# Shaping a minibinder against Chironomus acylphosphatase

A tryptophan marks the binding site on this acylphosphatase from Chironomus. It sits in a helix among charged and nonpolar side chains, just before a loop containing glycine and proline. The binder is a helical miniprotein of 94 residues.

Target sequence: MGMDDTNLLVQCDFEVYGHVQGVGFTKHCRDNCLNAGIHGWVKNSKKGTIVGKMQGLKPEVDKMVEWLRHIGCPGSKIEKCEFENWNTINRVDYKDFEIRF

Starting binder sequence: SKEKAEIILKSLEEALKKASKDISREEAEKIFTKEAKKAFKKLGLPESERLSSIASFWFVNYGTALRKLSPEKQKEEARRFAKKIARALDSLNQ

A model of the two together, with the target as the first chain:
């Protein structure tokens, strides 16, 4: 087993630009995060982006980061993805992963 | 590239055929994981646990979403996904 980063809890904020609203992005994001044991939230922003926060084990968060950067849900077209406030944490702050409005 | 996208597409189509019956999501995920590993191996990409894990994650999640679509939409989205994956693997494989 990888010992150094498989047990690290990390967090980051994200914002996804492109044709990303109206295509089910928040639902797919939530489903993927729940399946990966990631806590936090996601929503459609007023400026047309997808924004949210992820907290979870580093390997799982890393996979979601690459999904947000390169793949997205069916029908989406990702043009840019920004990540901020990346750091390690001692515990998650959310009960699950939810879609906010 | 186009060649990479075609290898990925064939593996995704094979996974969709195998997961087309009324099998559990967990069993479908195993099928997609296995087909993702085959595609990665055929592509001859530098082996790393990170790249293999990431590609399997993408394959499983996108394949699960595609299973819910009509057969016509599955074919269309599978082609788009194969192109997305090929480009993403090129970006990550320095």
């Amino acid at each position: 087993m990888g010992m150094d980063d498989t047990n690290l809890l990390v967090q980051c904020d994200f914002e996804v630009y492109g044709h990303v609203q109206g295509v089910g992005f928040t639902k797919h994001c939530r489903d993927n995060c729940l399946n990966a044991g990631i806590h936090g939230w996601v929503k459609n922003s007023k400026k047309g982006t997808i924004v949210g926060k992820m907290q979870g084990l580093k390997p799982e968060v890393d996979k979601m980061v690459e999904w947000l950067r390169h793949i997205g849900c069916p029908g989406s077209k990702i043009e840019k993805c920004e990540f901020e406030n990346w750091n390690t944490i001692n515990r998650v702050d959310y009960k699950d992963f939810e879609i906010r409005f | 590239s186009k060649e990479k996208a075609e290898i990925i597409l064939k593996s995704l189509e094979e996974a969709l055929k195998k997961a087309s019956k009324d099998i559990s999501r967990e069993e479908a995920e195993k099928i997609f994981t296995k087909e993702a590993k085959k595609a990665f191996k055929k592509l001859g990409l530098p082996e790393s646990e990170r790249l293999s894990s990431i590609a399997s994650f993408w394959f499983v999640n996108y394949g699960t979403a595609l299973r819910k679509l009509s057969p016509e939409k599955q074919k269309e989205e599978a082609r788009r996904f194969a192109k997305k994956i090929a480009r993403a693997l090129d970006s990550l494989n320095q």

The tryptophan is target W67, and the loop runs from G72 to S76. The binder's third helix lies against target K63, M64, E66, W67 and I71 and reaches N32 and P74. Its fourth helix meets target H70, I71 and the loop.

All structures and effects on binding described here come from computer prediction, not from measurement. Each mutant is made from the best design so far and compared with it. Changed residues always belong to the binder.

## 1. W58V

Binder W58, in the third helix, rests against target E66, W67 and I71. Changing it to valine is predicted to destabilize the complex, and the starting design is retained.

The mutant has no reliably placed binding mode, so its contacts cannot be read. Valine is also nonpolar but is much smaller, and it probably cannot cover the surface spanned by the indole ring.

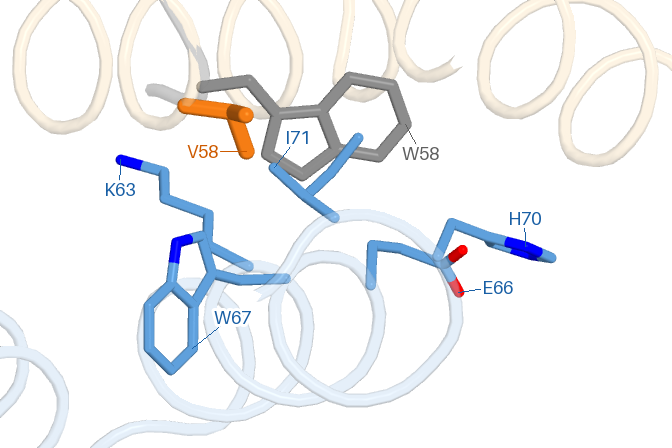
W58V near target E66, W67 and I71, with the old side chain in gray, the new one in orange and target residues in blue. In every panel, a dashed line is a polar contact in that particular model; the text goes by what most predictions agree on, which may be fewer bonds.

## 2. I8V and K84R

Binder I8, in the first helix, has no persistent contact with the target. K84, in the fourth, lies against target I71 and hydrogen-bonds to the backbone of I71 and S76. The double mutant outperforms the starting design in silico, and both changes are carried forward.

R84 keeps the lysine's contacts, while V8 stays off the interface. Elsewhere, binder R50 gains a salt bridge to target D62, and binder I85 loses its packing against I71. Arginine offers more hydrogen-bond donors to backbone carbonyls, which may help, but neither change is tested alone.

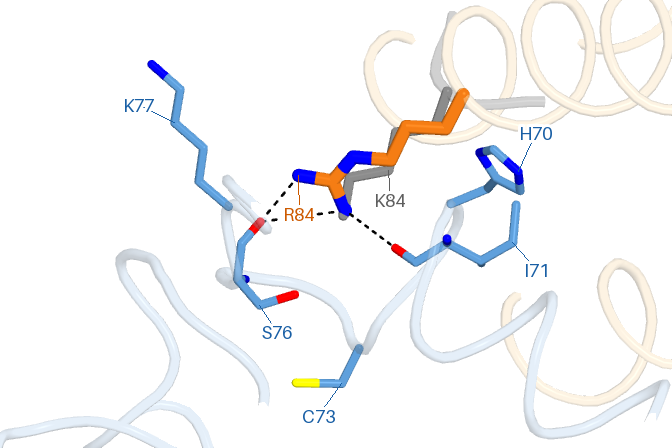
K84R beside target H70, I71 and S76.

## 3. I54F and S91E

In the best design so far, I54 of the third helix touches target K63, and S91 of the fourth grazes target H70. The pair of changes is predicted to be beneficial, and both are kept.

F54 lies across target D62, K63 and E66, whereas E91 still only brushes H70. Charged side chains have nonpolar stems that a flat ring can cover. That wider coverage is a plausible source of the gain, although E91 may contribute.

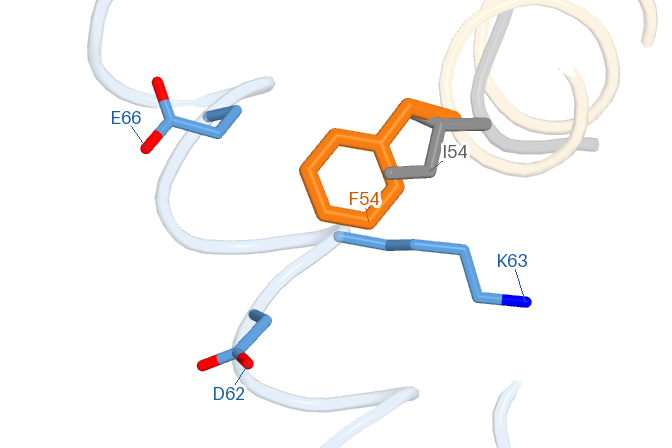
I54F with target D62, K63 and E66.

## 4. F54I and L92Y

This mutant restores isoleucine in place of F54, which covers target D62, K63 and E66. It also replaces L92, a fourth-helix residue resting on E66. It is a much poorer predicted binder and is set aside.

I54 reaches only E66, and Y92 retains the leucine's contact. The result agrees with a preference for a broad ring at position 54, though the bulkier residue at 92 could share the blame.

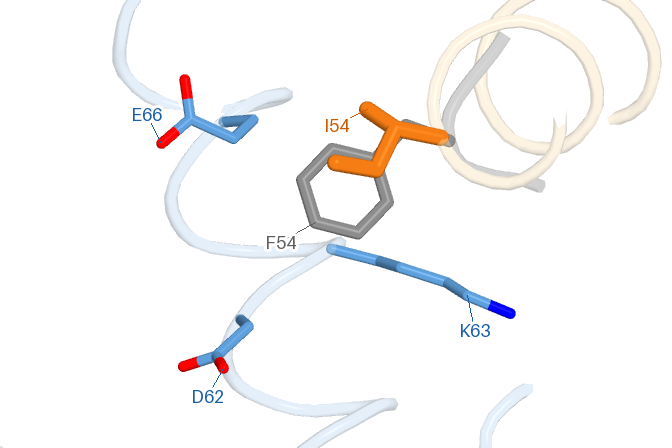
F54I next to target D62, K63 and E66.

## 5. N61Y

Binder N61, in the third helix, sits against target N32. Tyrosine here is predicted to be strongly deleterious, so the asparagine stays.

The prediction yields no trustworthy arrangement of the two proteins. A small amide is a natural neighbour for another asparagine, and the likely problem is that a large ring does not fit the same space.

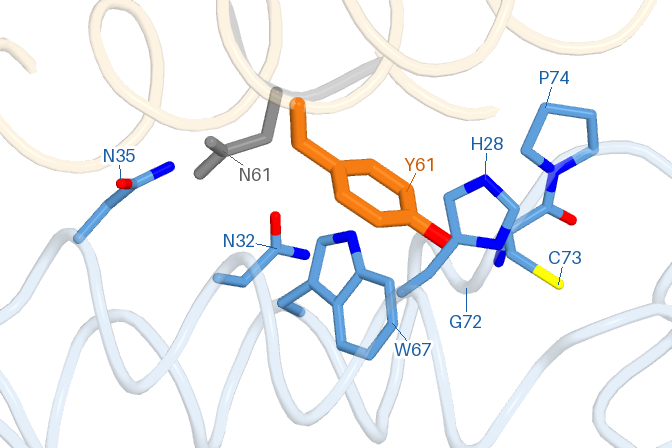
N61Y laid onto the earlier design's pose, near target H28, N32 and W67.

## 6. Y62Q and R80Q

Y62, in the binder's third helix, contacts target I71, C73 and P74. R80, in the fourth, has no lasting partner on the target at this stage. With glutamine at both positions, the mutant underperforms badly in silico and is dropped.

Its position on the target is uncertain. A polar amide is probably a poor cover for this nonpolar patch, but the effect cannot be separated from the loss of the arginine.

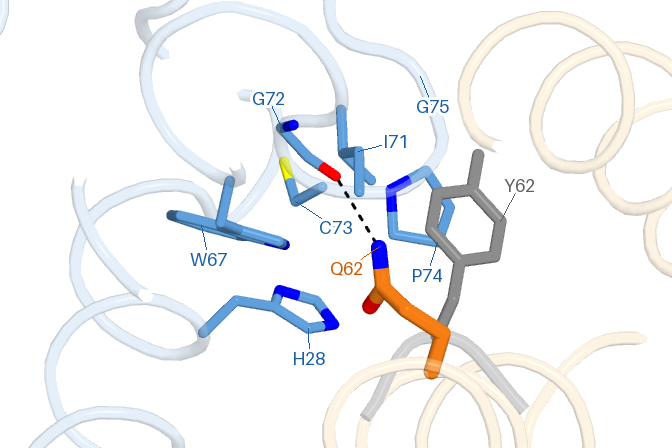
Y62Q near target I71, C73 and P74.

## 7. E77R and R84L

Both changes affect the fourth helix where it meets the target loop. Binder E77 lies against target P74 and hydrogen-bonds to the backbone of G75. R84 touches target I71 and bonds to the backbone of I71 and S76. Together, the changes are predicted to destabilize the complex severely, and neither is kept.

No dependable pose emerges. Leucine cannot hydrogen-bond through its side chain, and arginine at 77 turns an acceptor into a donor of opposite charge. Either could break the hold on the loop.

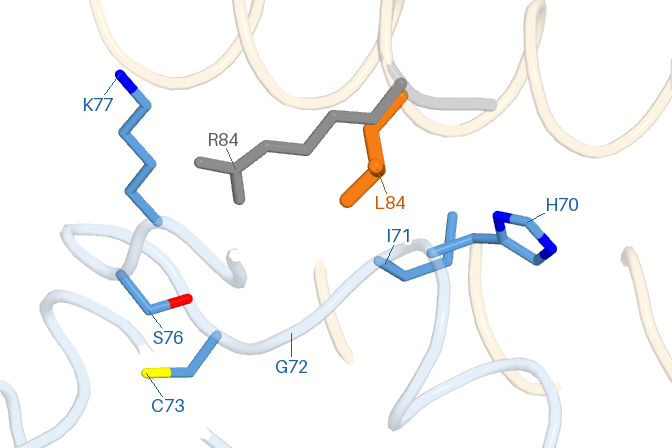
R84L laid onto the earlier design's pose, beside target I71 and S76.

## 8. S52A and Y62M

Binder S52, in the third helix, makes no regular target contact, while Y62 spans target I71, C73 and P74. This mutant is a better predicted binder and becomes the best design so far.

A52 remains off the interface, and M62 touches only P74, so the shorter reach does not itself explain the gain. Flexible, nonpolar methionine may fit the proline more comfortably, or alanine may favor the helix. Together with mutant 6, this suggests that position 62 needs nonpolar surface but not necessarily a ring.

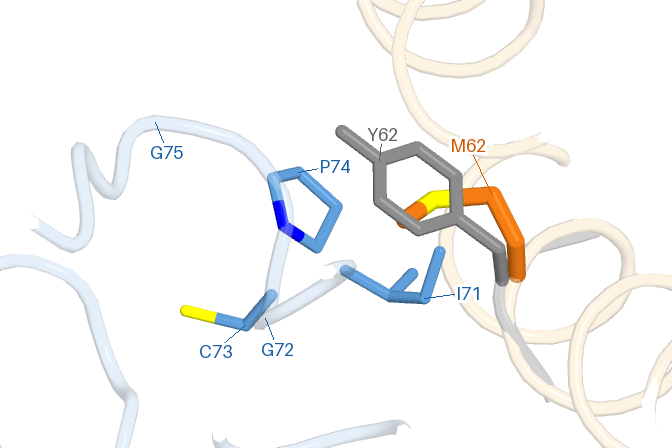
Y62M alongside target I71, C73 and P74.

## 9. E77A and R84H

Binder E77 touches target P74 and bonds to the G75 backbone, while R84 contacts I71 and bonds to the backbone of I71 and S76. Shortening both side chains is predicted to be highly deleterious, and the mutant is discarded.

Again the binder cannot be placed with confidence. Alanine has no polar group, and histidine lacks the reach of lysine or arginine. As in mutant 7, the loop's hydrogen bonds are the likely casualty, but the two positions cannot be judged separately.

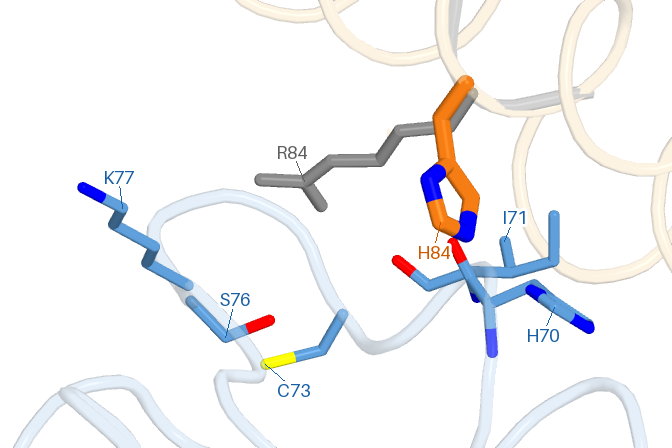
R84H laid onto the earlier design's pose, near target H70, I71 and S76.

## 10. E29D

Binder E29, in the second helix, makes only glancing contact with target N35. Aspartate is predicted to stabilize the complex, and the change is carried forward.

D29 has no persistent target contact, but binder F57 now also rests against target N32. The shorter side chain may let the binder settle slightly differently on this edge of the site, so the benefit appears indirect.

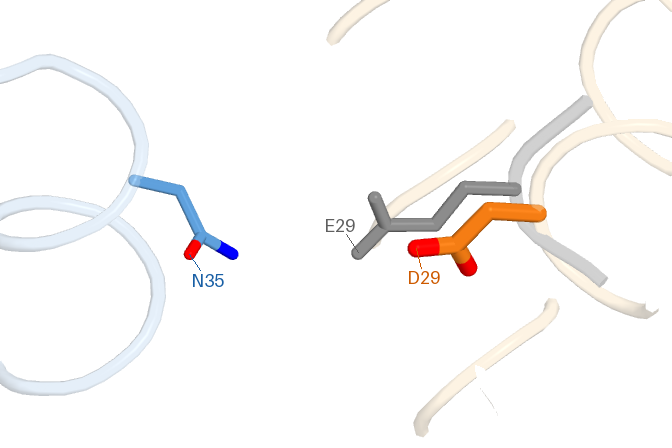
E29D with target N35.

## 11. I23L and E77Q

I23 lies in a binder loop and has no regular target contact. E77 touches target P74 and bonds to the G75 backbone. The mutant is a far poorer predicted binder than the best design so far, which is retained.

Q77 keeps the glutamate's contacts and L23 adds none, while binder F57 loses target N32. These small differences do not account for so large a drop.

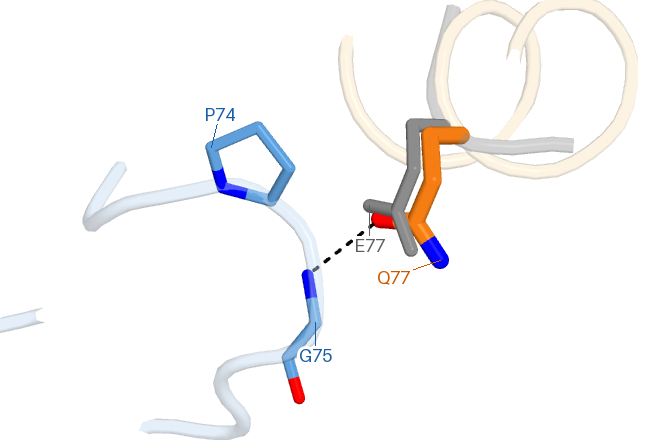
E77Q beside target P74 and G75.

## 12. E77Q and I85L

Here the change at E77, the partner of target P74 and G75, is paired with one at I85, a fourth-helix residue that skims target I71. The combination is predicted to be deleterious and is not adopted.

Q77 and L85 both reproduce the earlier contacts, leaving no visible cause. Glutamine has nearly the shape of glutamate, so the missing charge is one candidate.

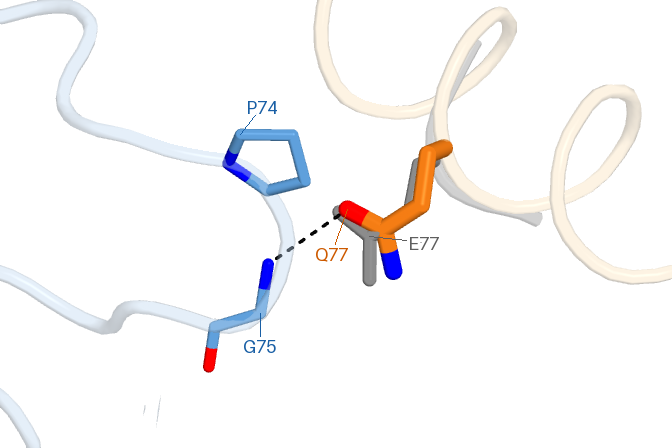
E77Q near target P74 and G75.

## 13. E77Q and R80E

Binder E77 meets target P74 and G75, and in the best design so far R80 hydrogen-bonds to the backbone of target S76. Changing both is predicted to destabilize the complex, so the original pair stays.

Q77 holds its contacts, but E80 has no steady partner and binder F57 leaves target N32. Glutamate cannot donate a hydrogen bond to a backbone carbonyl, which may add to any cost of E77Q.

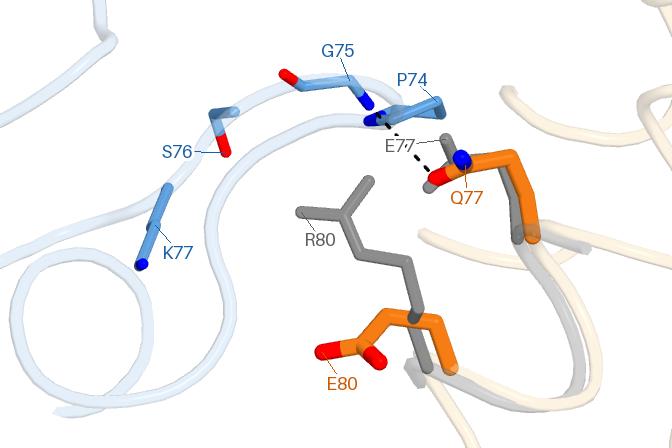
E77Q and R80E with target P74, G75 and S76.

## 14. K37L and E77Q

Binder K37, in the second helix, has no consistent target contact, whereas E77 sits against target P74 and G75. This mutant underperforms by a wide margin in silico and is rejected.

L37 stays off the interface and Q77 keeps its partners. Binder E91 gains a hydrogen bond to target H70. However, binder F57 loses target N32, W58 loses a hydrogen bond to the K63 backbone, and L66 loses P74. The scattered losses suggest a shift in how the third helix sits.

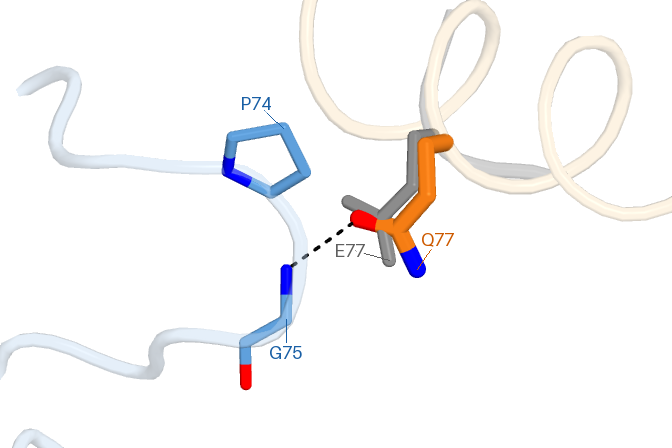
E77Q against target P74 and G75.

## 15. S11Y and E77Q

S11, in the binder's first helix, has no stable target contact. It is changed along with E77, which contacts target P74 and G75. The predicted effect is strongly deleterious, and both changes are dropped.

Y11 finds no partner, Q77 keeps the loop contacts, and binder F57 again loses target N32. A bulky tyrosine could disturb the binder's own packing, but the contacts leave the size of the loss unexplained.

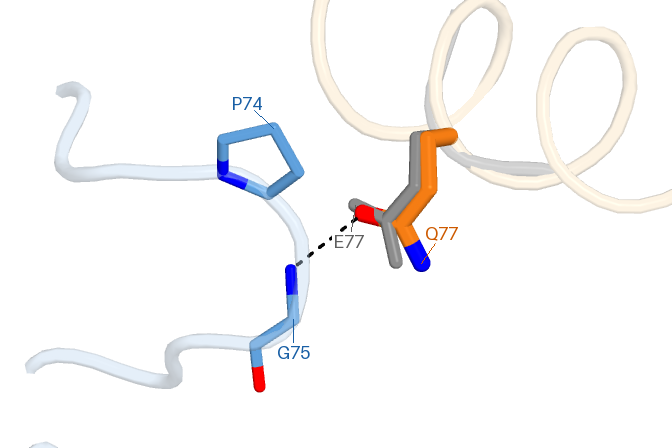
E77Q next to target P74 and G75.

## 16. S11Y and R25D

The change at S11, off the interface, now accompanies one at R25, a second-helix residue that just reaches target N35. The mutant is a poorer predicted binder, and the best design so far stands.

Neither Y11 nor D25 contacts the target consistently. The charge reversal, the tyrosine or both may be responsible, and the faint contact lost with N35 does not settle the question.

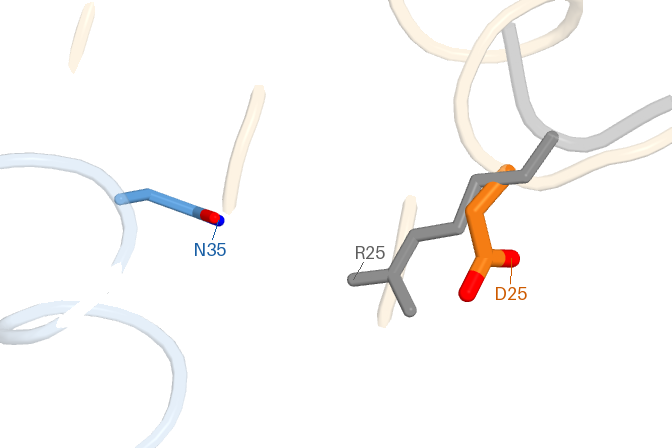
R25D near target N35.

## 17. E77Q

This mutant changes only E77, which rests on target P74 and bonds to the G75 backbone. It underperforms in silico, and glutamate is retained.

Q77 keeps both interactions, but binder F57 loses target N32. A charged carboxylate is a stronger hydrogen-bond acceptor than an amide, so the same contact may be worth less. This change probably contributes to the losses in mutants 11 to 15. The steeper drops in 11, 14 and 15 suggest that the accompanying changes add a cost.

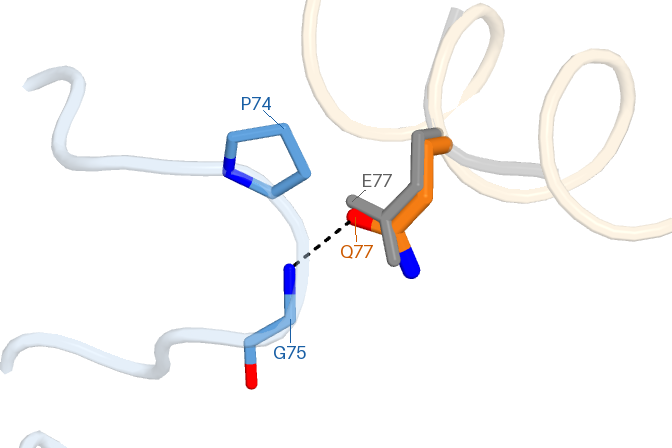
E77Q with target P74 and G75.

## What the target wants from a binder

The best design overall is mutant 10, a far better predicted binder than the start, with a confidently modelled interface. It carries I8V, E29D, S52A, I54F, Y62M, K84R and S91E.

Final binder sequence: SKEKAEIVLKSLEEALKKASKDISREEADKIFTKEAKKAFKKLGLPESERLASFASFWFVNMGTALRKLSPEKQKEEARRFAKRIARALDELNQ

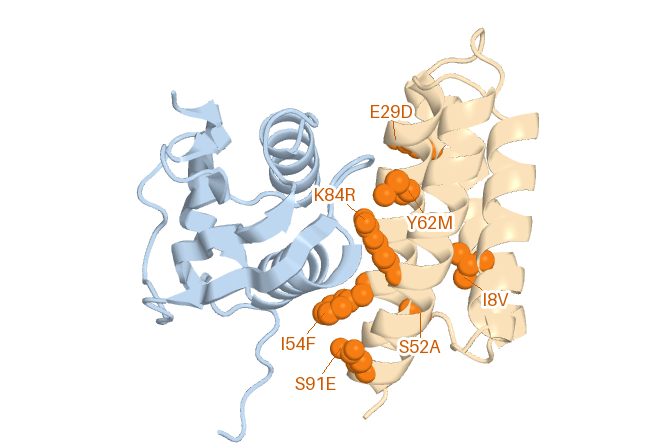
The final complex, with the target in pale blue, the binder in pale orange and side chains that differ from the start as orange spheres.

The predictions favor broad aromatic side chains along the target's W67 helix. Binder W58 covers target E66, W67 and I71, F54 covers D62, K63 and E66, and F57 reaches N32, A36, K63 and M64. Beside them, binder R50 forms a salt bridge with target D62, S53 hydrogen-bonds to K63, and the compact N61 hydrogen-bonds to N32.

At the target loop, the predictions favor nonpolar cover combined with backbone hydrogen bonds. Binder M62, A65 and L66 surround target P74, and F81 rests on I71. An acidic residue at binder position 77 bonds to target G75, while long basic residues at 80 and 84 bond to S76, with R84 also reaching I71.

The predictions disfavor a small residue at binder position 58, a large ring at 61, and loss of the charge at 77. On the evidence of paired changes, they also discourage isoleucine at 54, glutamine at 62, loss of arginine at 80, and shorter side chains at 84. Glutamine at 77 carries a further caution, since a change can preserve its local contacts and still weaken predicted binding.